Antibody Fv designs against a bacterial DUF6150 family protein

Target sequence: MAKIFVVDRDYKATVKIFAVDREYKADLLYFEVDRDYKAKGDTNWFYVDREYQASVKIFWVDREYKADIKVFKVDRDFKAKWNKSHAWINRLG

Starting Fv, heavy and light variable domains: VH: QVQLVQSGGEVKKPGASVKVSCKASGYIFTRDKISWVRQAPGQGLEWMGWIDLYDGDTNYEQKFQGRVTMTTDTSTGTAYMELRSLTSDDTAVYYCARTPYKPSGGGKHHAMDVWGQGTTVTVSS VL: DIQLTQSPDSLAVSLGERATINCKSSQSLYPIYLQKNVLAWYQQKPGQPPKLLIYWASTRASGVPDRFSGSGSGTDFTLTISSLQAEDVAVYYCQQSANEPITFGGGTKVDIK

Structure prediction before any mutation:
């Protein structure tokens, strides 16, 4: 279950994330959910307020080359998927 | 409802330090930041820095780096801003302001939505 | 650092008429991961702290009258008061939180003509 704790410094993060502007550029298409029980697998993200609640700590980077994963936010849960084989599959949730 | 209550006004001599408190009432901060913003008489707003209430990390505006220290006391829900080596240019009203911290679109904005009443600091010889 | 330039520095508007305040940013205020322009507008009356009016460039804060509206994207933003009231006499500031350091515009004083 991808329970996401966002940090404000790169050294506090487990994984660095870059948001891309097109679906085809992303490694991962993700969907934001409003309840923790909806955070299935890697692709449905629920943001948590406390570090101990999280499955992963992320930092949003400003350059693609700094990122471990390139992501694109989708508007429907059935669109959420990995576009590519990736080292982080099954490691966010 | 969250309120920020600041310590009272102070008169200081050049070279002294001032420490302004900002107490949150209503509930304990979880992930919010407290920004410190000052306003000299007749002037605009100047951001001094913020402190992360979760872990105490700080980010100071370059102009104040080395002269300012921001801290928290989580047991009392109080943030502090100390400004050292005061000059007459530091005469201003000092505000604390809450910035809700959500880096996602999860309903949180990144604006200063709650402000303290201000603390007037006058630096005169 | 991101600079915000407000214009005009001051304006006088007749009661019931439209006031328009501009804020121009030296860099885009649209971080892709938020999908929002991270620009806010504040109202400050004499002797009072600033009050949040608008966040995300165009979303009114709770309790703000609908005569206040924000618009724009990227680098160019506008605060509009569609029908100026006597209680709207104040200084208005734009503010960005897209990048640290957080910065404010220089302010726009609005008076009744």
């Amino acid at each position: 279950m991808a329970k996401i704790f966002v940090v404000d410094r790169d050294y506090k993060a487990t994984v660095k994330i870059f948001a891309v502007d097109r679906e085809y550029k992303a490694d991962l298409l993700y969907f934001e959910v409003d309840r923790d029980y909806k955070a299935k697998g890697d692709t449905n993200w629920f943001y948590v307020d406390r570090e101990y609640q999280a499955s992963v700590k992320i930092f949003w980077v400003d350059r693609e080359y700094k990122a471990d994963i390139k992501v694109f936010k989708v508007d429907r849960d059935f669109k959420a998927k990995w576009n590519k084989s990736h080292a982080w599959i099954n490691r966010l949730g | 409802q969250v309120q920020l209550v600041q310590s009272g006004g102070e008169v200081k001599k050049p070279g002294a330090s001032v420490k302004v408190s900002c107490k949150a009432s209503g509930y304990i901060f979880t992930r919010d930041k407290i920004s410190w913003v000052r306003q000299a008489p007749g002037q605009g707003l100047e951001w001094m820095g913020w402190i992360d209430l979760y872990d105490g990390d700080t980010n100071y505006e370059q102009k104040f780096q080395g002269r300012v220290t921001m801290t928290t006391d989580t047991s009392t829900g109080t943030a502090y801003m100390e400004l050292r080596s005061l000059t007459s240019d530091d005469t201003a009203v000092y505000y604390c302001a809450r910035t809700p911290y959500k880096p996602s679109g999860g309903g949180k904005h990144h604006a200063m939505d709650v402000w303290g009443q201000g603390t007037t600091v006058t630096v005169s010889s | 650092d991101i600079q915000l330039t407000q214009s005009p520095d001051s304006l006088a508007v007749s009661l019931g008429e439209r006031a328009t305040i501009n804020c121009k940013s030296s860099q885009s205020l649209y971080p892709i991961y938020l999908q929002k322009n991270v620009l806010a507008w504040y109202q400050q009356k004499p002797g009072q702290p600033p009050k949040l009016l608008i966040y995300w460039a165009s979303t009114r804060a709770s309790g703000v009258p609908d005569r206040f509206s924000g618009s724009g994207s990227g680098t160019d933003f506008t605060l509009t008061i569609s029908s100026l009231q006597a209680e709207d006499v104040a200084v208005y500031y734009c503010q960005q939180s897209a990048n640290e350091p957080i910065t404010f515009g220089g302010g726009t004083k609005v008076d009744i003509k």

Residues marked heavy or light belong to the binder, and all others belong to the target. Numbering runs sequentially along each chain and follows no antibody scheme. All structures and binding outcomes here are computed predictions, not measurements.

The site on the DUF6150 protein combines nonpolar strand residues, such as F5, A19 and W60, with charged residues in loops and helices. In the starting complex, heavy R31 in CDR-H1 lies against F5 and D49 and hydrogen bonds to the V6 backbone, while heavy K33 forms a salt bridge with D8. In CDR-H2, heavy Y54 rests on F5 and hydrogen bonds to the E51 backbone. Heavy D55 pairs with K12, heavy D57 pairs with R9 and K12, and the backbone of heavy T58 hydrogen bonds to R9. Heavy D52, D55 and D57 all sit near the target's similarly charged D8. In CDR-L1, light Y33 lies across A19 and W60.

Each design is built on and compared with the template, meaning the best design so far. The starting Fv is the first template.

Design 1. When heavy D55W is modeled, the complex with the target is destabilized. The CDR-H2 aspartate forms a salt bridge with K12, although it also lies near D8. With tryptophan there is no reliable pose to examine. The lost charge pair, the added bulk or both may outweigh any relief of repulsion from D8. The template keeps its aspartate.

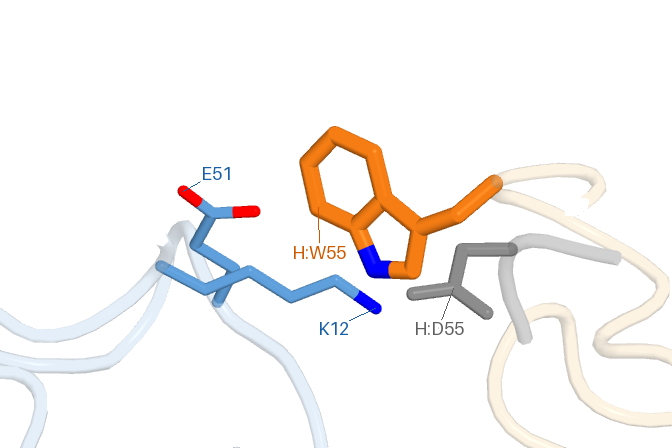
Heavy D55W beside target K12 and E51, with the old side chain in gray, the new one in orange and target residues in blue. Here and below, any dashes link polar atoms that lie close in one sampled model; the text goes by what most predictions agree on, which may be fewer bonds.

Design 2. The variant with heavy N59F and heavy S104T is predicted to be a better binder than the template. In CDR-H3, the serine only grazes E32 and Y47, whereas threonine, with its extra methyl group, settles against Y47. Heavy position 59 in CDR-H2 has only marginal contact with R9 before and after, but light E100 in CDR-L3 gains a salt bridge to that arginine. This comparison cannot divide the credit between the substitutions, and both enter the template.

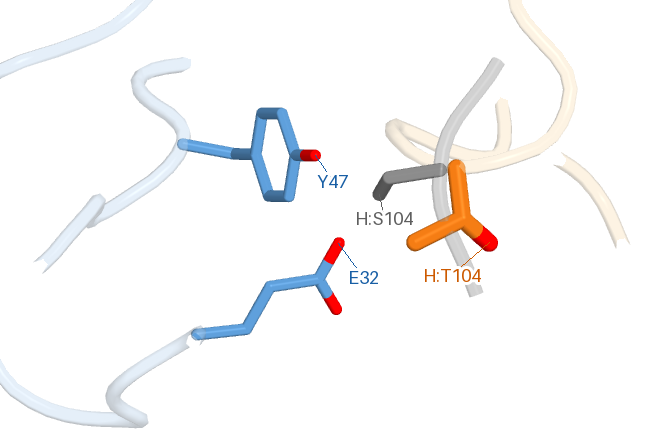
Heavy S104T with target E32 and Y47.

Design 3. Compared with the template, the binder carrying light Y33S shows a large loss of predicted affinity. The tyrosine lies against W60 in the template, and the serine variant cannot be placed on the target with confidence. A small polar side chain probably cannot replace the broad surface that an aromatic ring offers to tryptophan. The substitution is dropped.

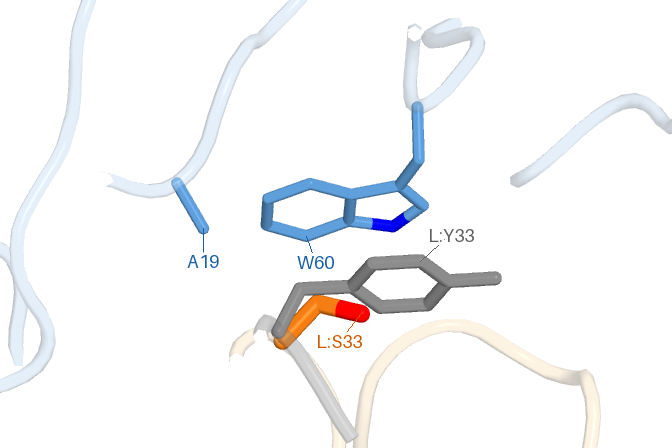
Light Y33S with target A19 and W60.

Design 4. Heavy R31V against the template: a large advantage to the template in predicted binding. Arginine stretches along F5 and D49 and hydrogen bonds to the V6 backbone. Valine is short and branched and has no side-chain donor, so it plausibly cannot do the same, though its complex is too uncertain to show this. Heavy R31 stays.

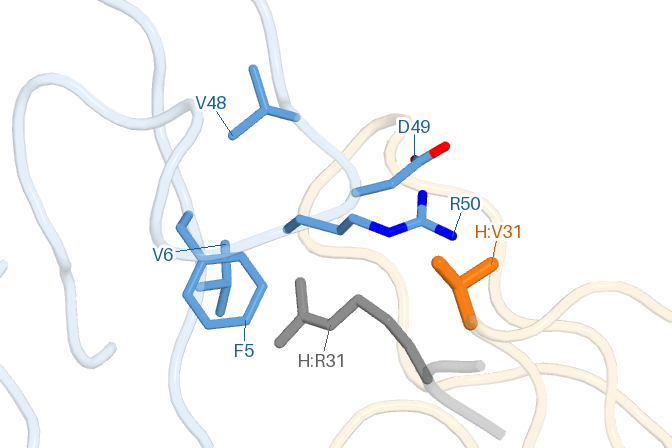
Heavy R31V with target F5, V6, V48, D49 and R50.

Design 5. Per the model, light Q35E probably boosts affinity for the target. The CDR-L1 glutamine has no lasting contact, while glutamate rests against K73 and forms a salt bridge with it. The side chains are nearly the same shape, which points to the negative charge as the cause. Nearby, light Y33 recovers the A19 contact seen in the starting complex. This design becomes the template.

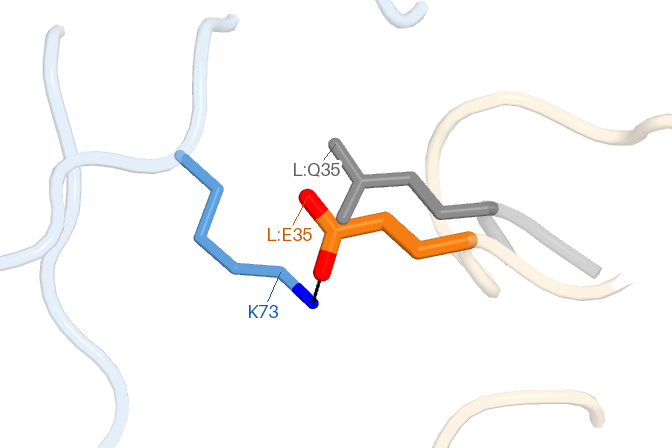
Light Q35E with target K73.

Design 6. Modeling heavy K108R gives a less stable complex than the template. Neither lysine nor arginine at this CDR-H3 position holds a persistent contact with the target. The differences appear in CDR-L1, where light Y33 no longer rests on A19 and light E35 loses its close packing with K73. Any cost therefore seems indirect, perhaps through a shift in how the loops sit. The template is unchanged.

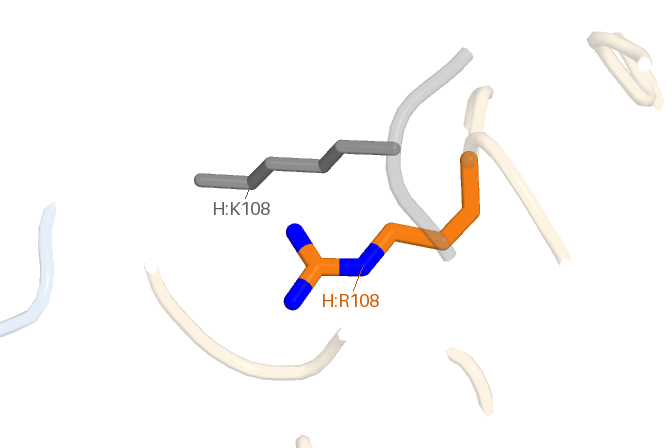
Heavy K108R, with the old binder laid onto the new pose and no target residue near enough to draw.

Design 7. The heavy F29N variant is expected to be a worse binder than the template. The CDR-H1 phenylalanine leans on D49, but asparagine makes no consistent contact, and light Y33 also loses A19. The large ring may both supply contact surface and help shape its loop, roles that a small polar residue would fill poorly. The substitution is not kept.

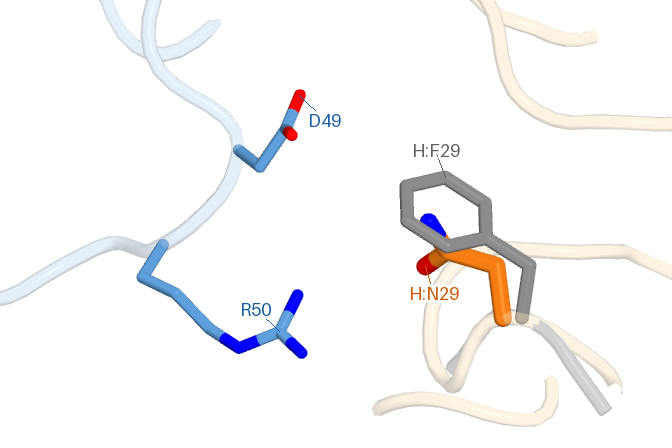
Heavy F29N with target D49 and R50.

Design 8. Relative to the template, the binder carrying heavy F29I shows a loss of computed affinity. Isoleucine keeps the position nonpolar, yet it too gives up the D49 contact and finds no other. Together with the asparagine result, this suggests that the size or shape of the ring matters and that hydrophobicity alone is insufficient. Heavy F29 stays.

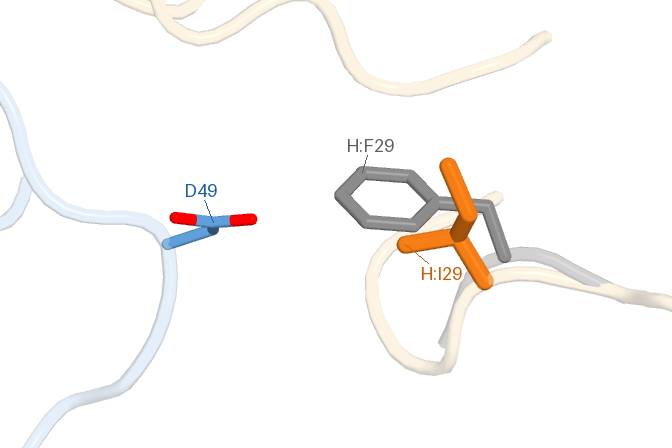
Heavy F29I with target D49.

Design 9. Heavy D52K against the template: predicted binding favors the template by a wide margin. The CDR-H2 aspartate sits close to D8, so reversing its charge looks attractive on paper, but the lysine variant yields no dependable pose. The target contacts do not explain this. One possibility is that lysine crowds or repels heavy K33, which already pairs with D8. The aspartate is retained.

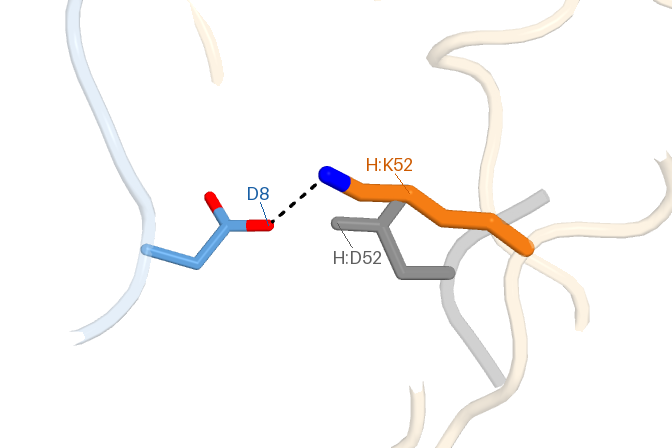
Heavy D52K with target D8.

Design 10. According to the model, heavy T104R probably raises affinity. Arginine preserves the threonine's packing against Y47 and its backbone hydrogen bond to W60, and it reaches E32 to form a salt bridge. That pairing appears to outweigh its closeness to the positive K73. Elsewhere, heavy R31 exchanges its V6 hydrogen bond for a salt bridge with E51 and comes near K12, heavy D57 packs against K12, and heavy Y54 leaves F5. This design becomes the template.

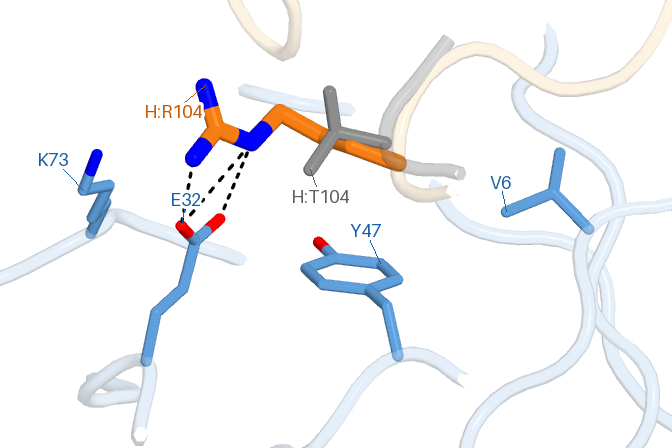
Heavy T104R with target V6, E32, Y47 and K73.

Design 11. When heavy K108R is modeled on this template, the complex is stabilized. Lysine only brushes D8, whereas arginine lies against D8 and F59 and hydrogen bonds to the W60 backbone, contacts that suit its flat, donor-rich guanidinium group. The same substitution is unfavorable in design 6, and the two templates differ only at heavy position 104. Heavy R104 may therefore seat CDR-H3 where heavy R108 can reach the target. The substitution is carried forward.

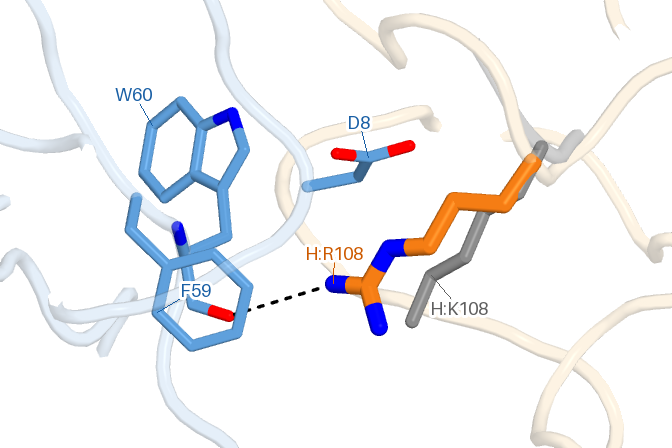
Heavy K108R with target D8, F59 and W60.

Design 12. The light I32A variant is predicted to bind less well than the template. The CDR-L1 isoleucine covers A19 and D21, while alanine keeps no stable contact. Light Y33 also loses A19, and heavy R108 loses its hydrogen bond to the W60 backbone. The larger side chain probably helps position other residues as well as filling its own space. Light I32 stays.

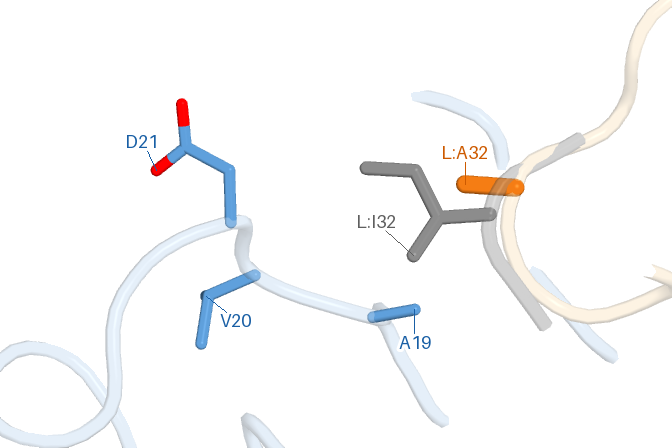
Light I32A with target A19, V20 and D21.

Design 13. In comparison with the template, the binder carrying light Y33F shows lower modeled affinity. The ring still meets W60 but no longer meets A19. Heavy R108 loses its bond to the W60 backbone and comes close to the positive R9. With the serine result, this suggests that the ring does much of the work and the tyrosine hydroxyl refines the fit, although no hydrogen bond from that hydroxyl to the target is seen. The tyrosine is retained.

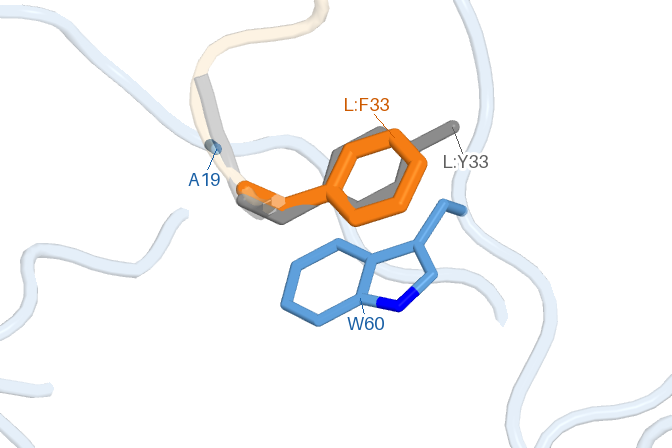
Light Y33F with target A19 and W60.

Design 14. Heavy R31K against the template: roughly a tie in predicted binding. Like arginine, lysine lies along F5 and near K12, but it lacks the salt bridge to E51. That bridge thus seems to add little, provided a long, positive side chain still covers F5. With no clear gain, the template keeps arginine.

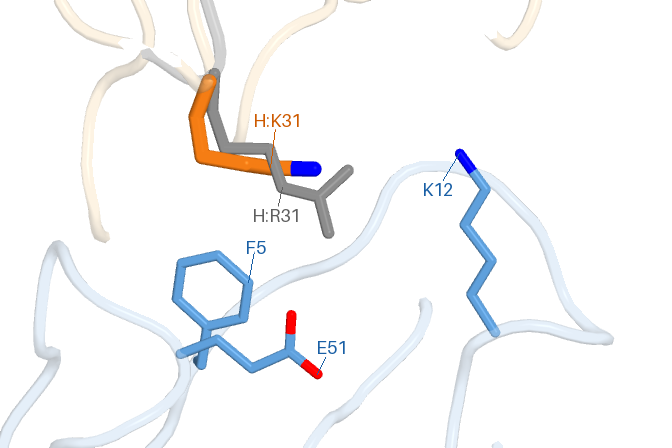
Heavy R31K with target F5, K12 and E51.

Design 15. Per the model, heavy F59N, a return to the starting residue, probably lowers affinity. Either side chain only skims R9. With asparagine, heavy K33 packs against D8 and the heavy T58 backbone hydrogen bonds to R9, but light E100 loses its salt bridge to R9. This reversal isolates one substitution from design 2 and indicates that phenylalanine contributes in the present template, perhaps by favoring that salt bridge. Heavy F59 stays.

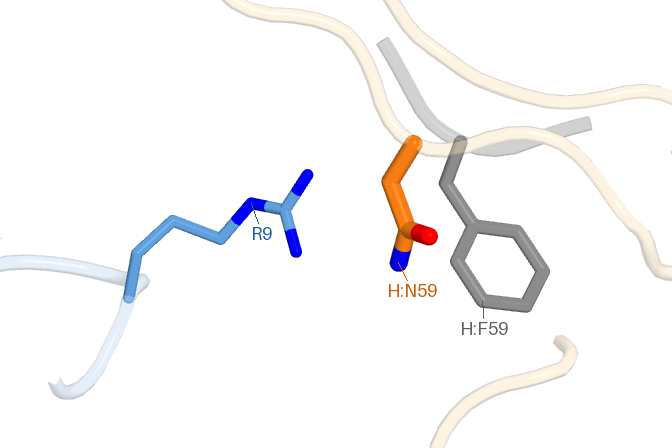
Heavy F59N with target R9.

Design 16. When heavy R31T is modeled, the complex is strongly destabilized. Threonine gives up the arginine's contacts with F5 and E51 and makes only glancing contact with D49 and R50. Heavy R108 also loses its hold on the target's F59 and the W60 backbone. Since valine also fares badly and lysine is tolerated, the position appears to need length, positive charge or both. The substitution is dropped.

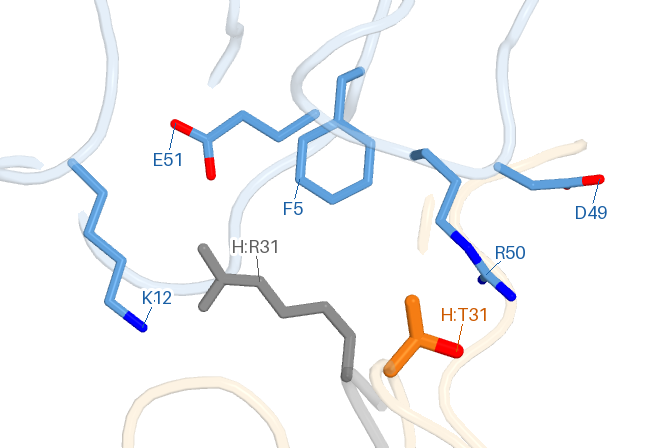
Heavy R31T with target F5, K12, D49, R50 and E51.

Design 17. The heavy P103R variant is predicted to be a far worse binder than the template. The CDR-H3 proline rests on Y47. Arginine spreads over Y47, V48 and D49, hydrogen bonds to the Y47 backbone and forms a salt bridge with D49. Heavy R31 also regains V6 and moves clear of K12, and heavy Y54 returns to F5. Against these gains, heavy Y101 loses its packing with F5 and its hydrogen bond to the V6 backbone, and heavy K33 comes near the positive R9. Proline's rigidity may hold the loop in a shape that presents heavy Y101, which could be worth more than the new contacts. The proline is retained.

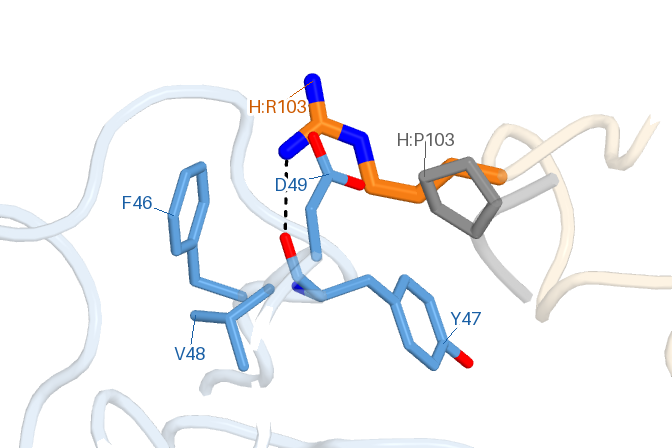
Heavy P103R with target F46, Y47, V48 and D49.

The best design overall is design 11, which differs from the start by heavy N59F, heavy S104R, heavy K108R and light Q35E. It is predicted to bind far better than the starting Fv, and its interface is modeled with confidence.

Final sequence: VH: QVQLVQSGGEVKKPGASVKVSCKASGYIFTRDKISWVRQAPGQGLEWMGWIDLYDGDTFYEQKFQGRVTMTTDTSTGTAYMELRSLTSDDTAVYYCARTPYKPRGGGRHHAMDVWGQGTTVTVSS VL: DIQLTQSPDSLAVSLGERATINCKSSQSLYPIYLEKNVLAWYQQKPGQPPKLLIYWASTRASGVPDRFSGSGSGTDFTLTISSLQAEDVAVYYCQQSANEPITFGGGTKVDIK

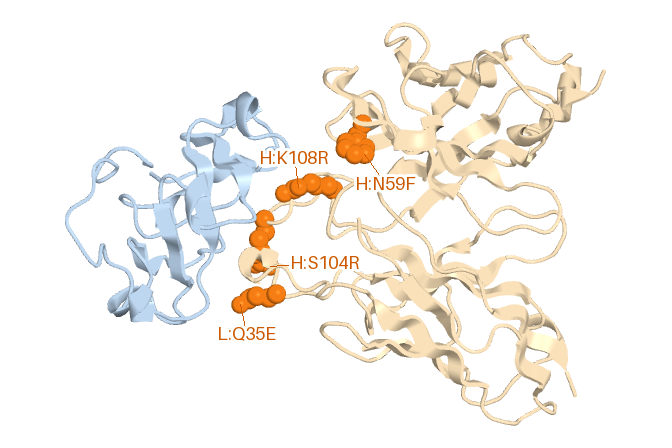
The whole final complex, with the target in pale blue, the binder in pale orange and the side chains that differ from the start as orange spheres.

The predictions favor a binder that meets this target's scattered charges with opposite ones. Acidic side chains suit light 35 facing K73, light 100 facing R9, heavy 55 facing K12 and heavy 57 facing R9 and K12. Basic side chains suit heavy 33 facing D8 and heavy 104 facing E32. Arginine at heavy 108 engages the target's D8, F59 and W60, but is favored only with heavy R104 in place.

For packing, the predictions favor a long basic residue, arginine or lysine, at heavy 31 against F5, and light I32 and light Y33 over the patch formed by A19, D21 and W60. They also favor phenylalanine at heavy 29 and heavy 59, and proline at heavy 103 against Y47, with heavy Y101 reaching F5 and V6. The substitutions most strongly disfavored are short branched residues at heavy 31, serine at light 33, lysine at heavy 52 and arginine at heavy 103. Tryptophan at heavy 55, smaller residues at heavy 29 or light 32, and removal of the light Y33 hydroxyl carry lesser but clear predicted costs.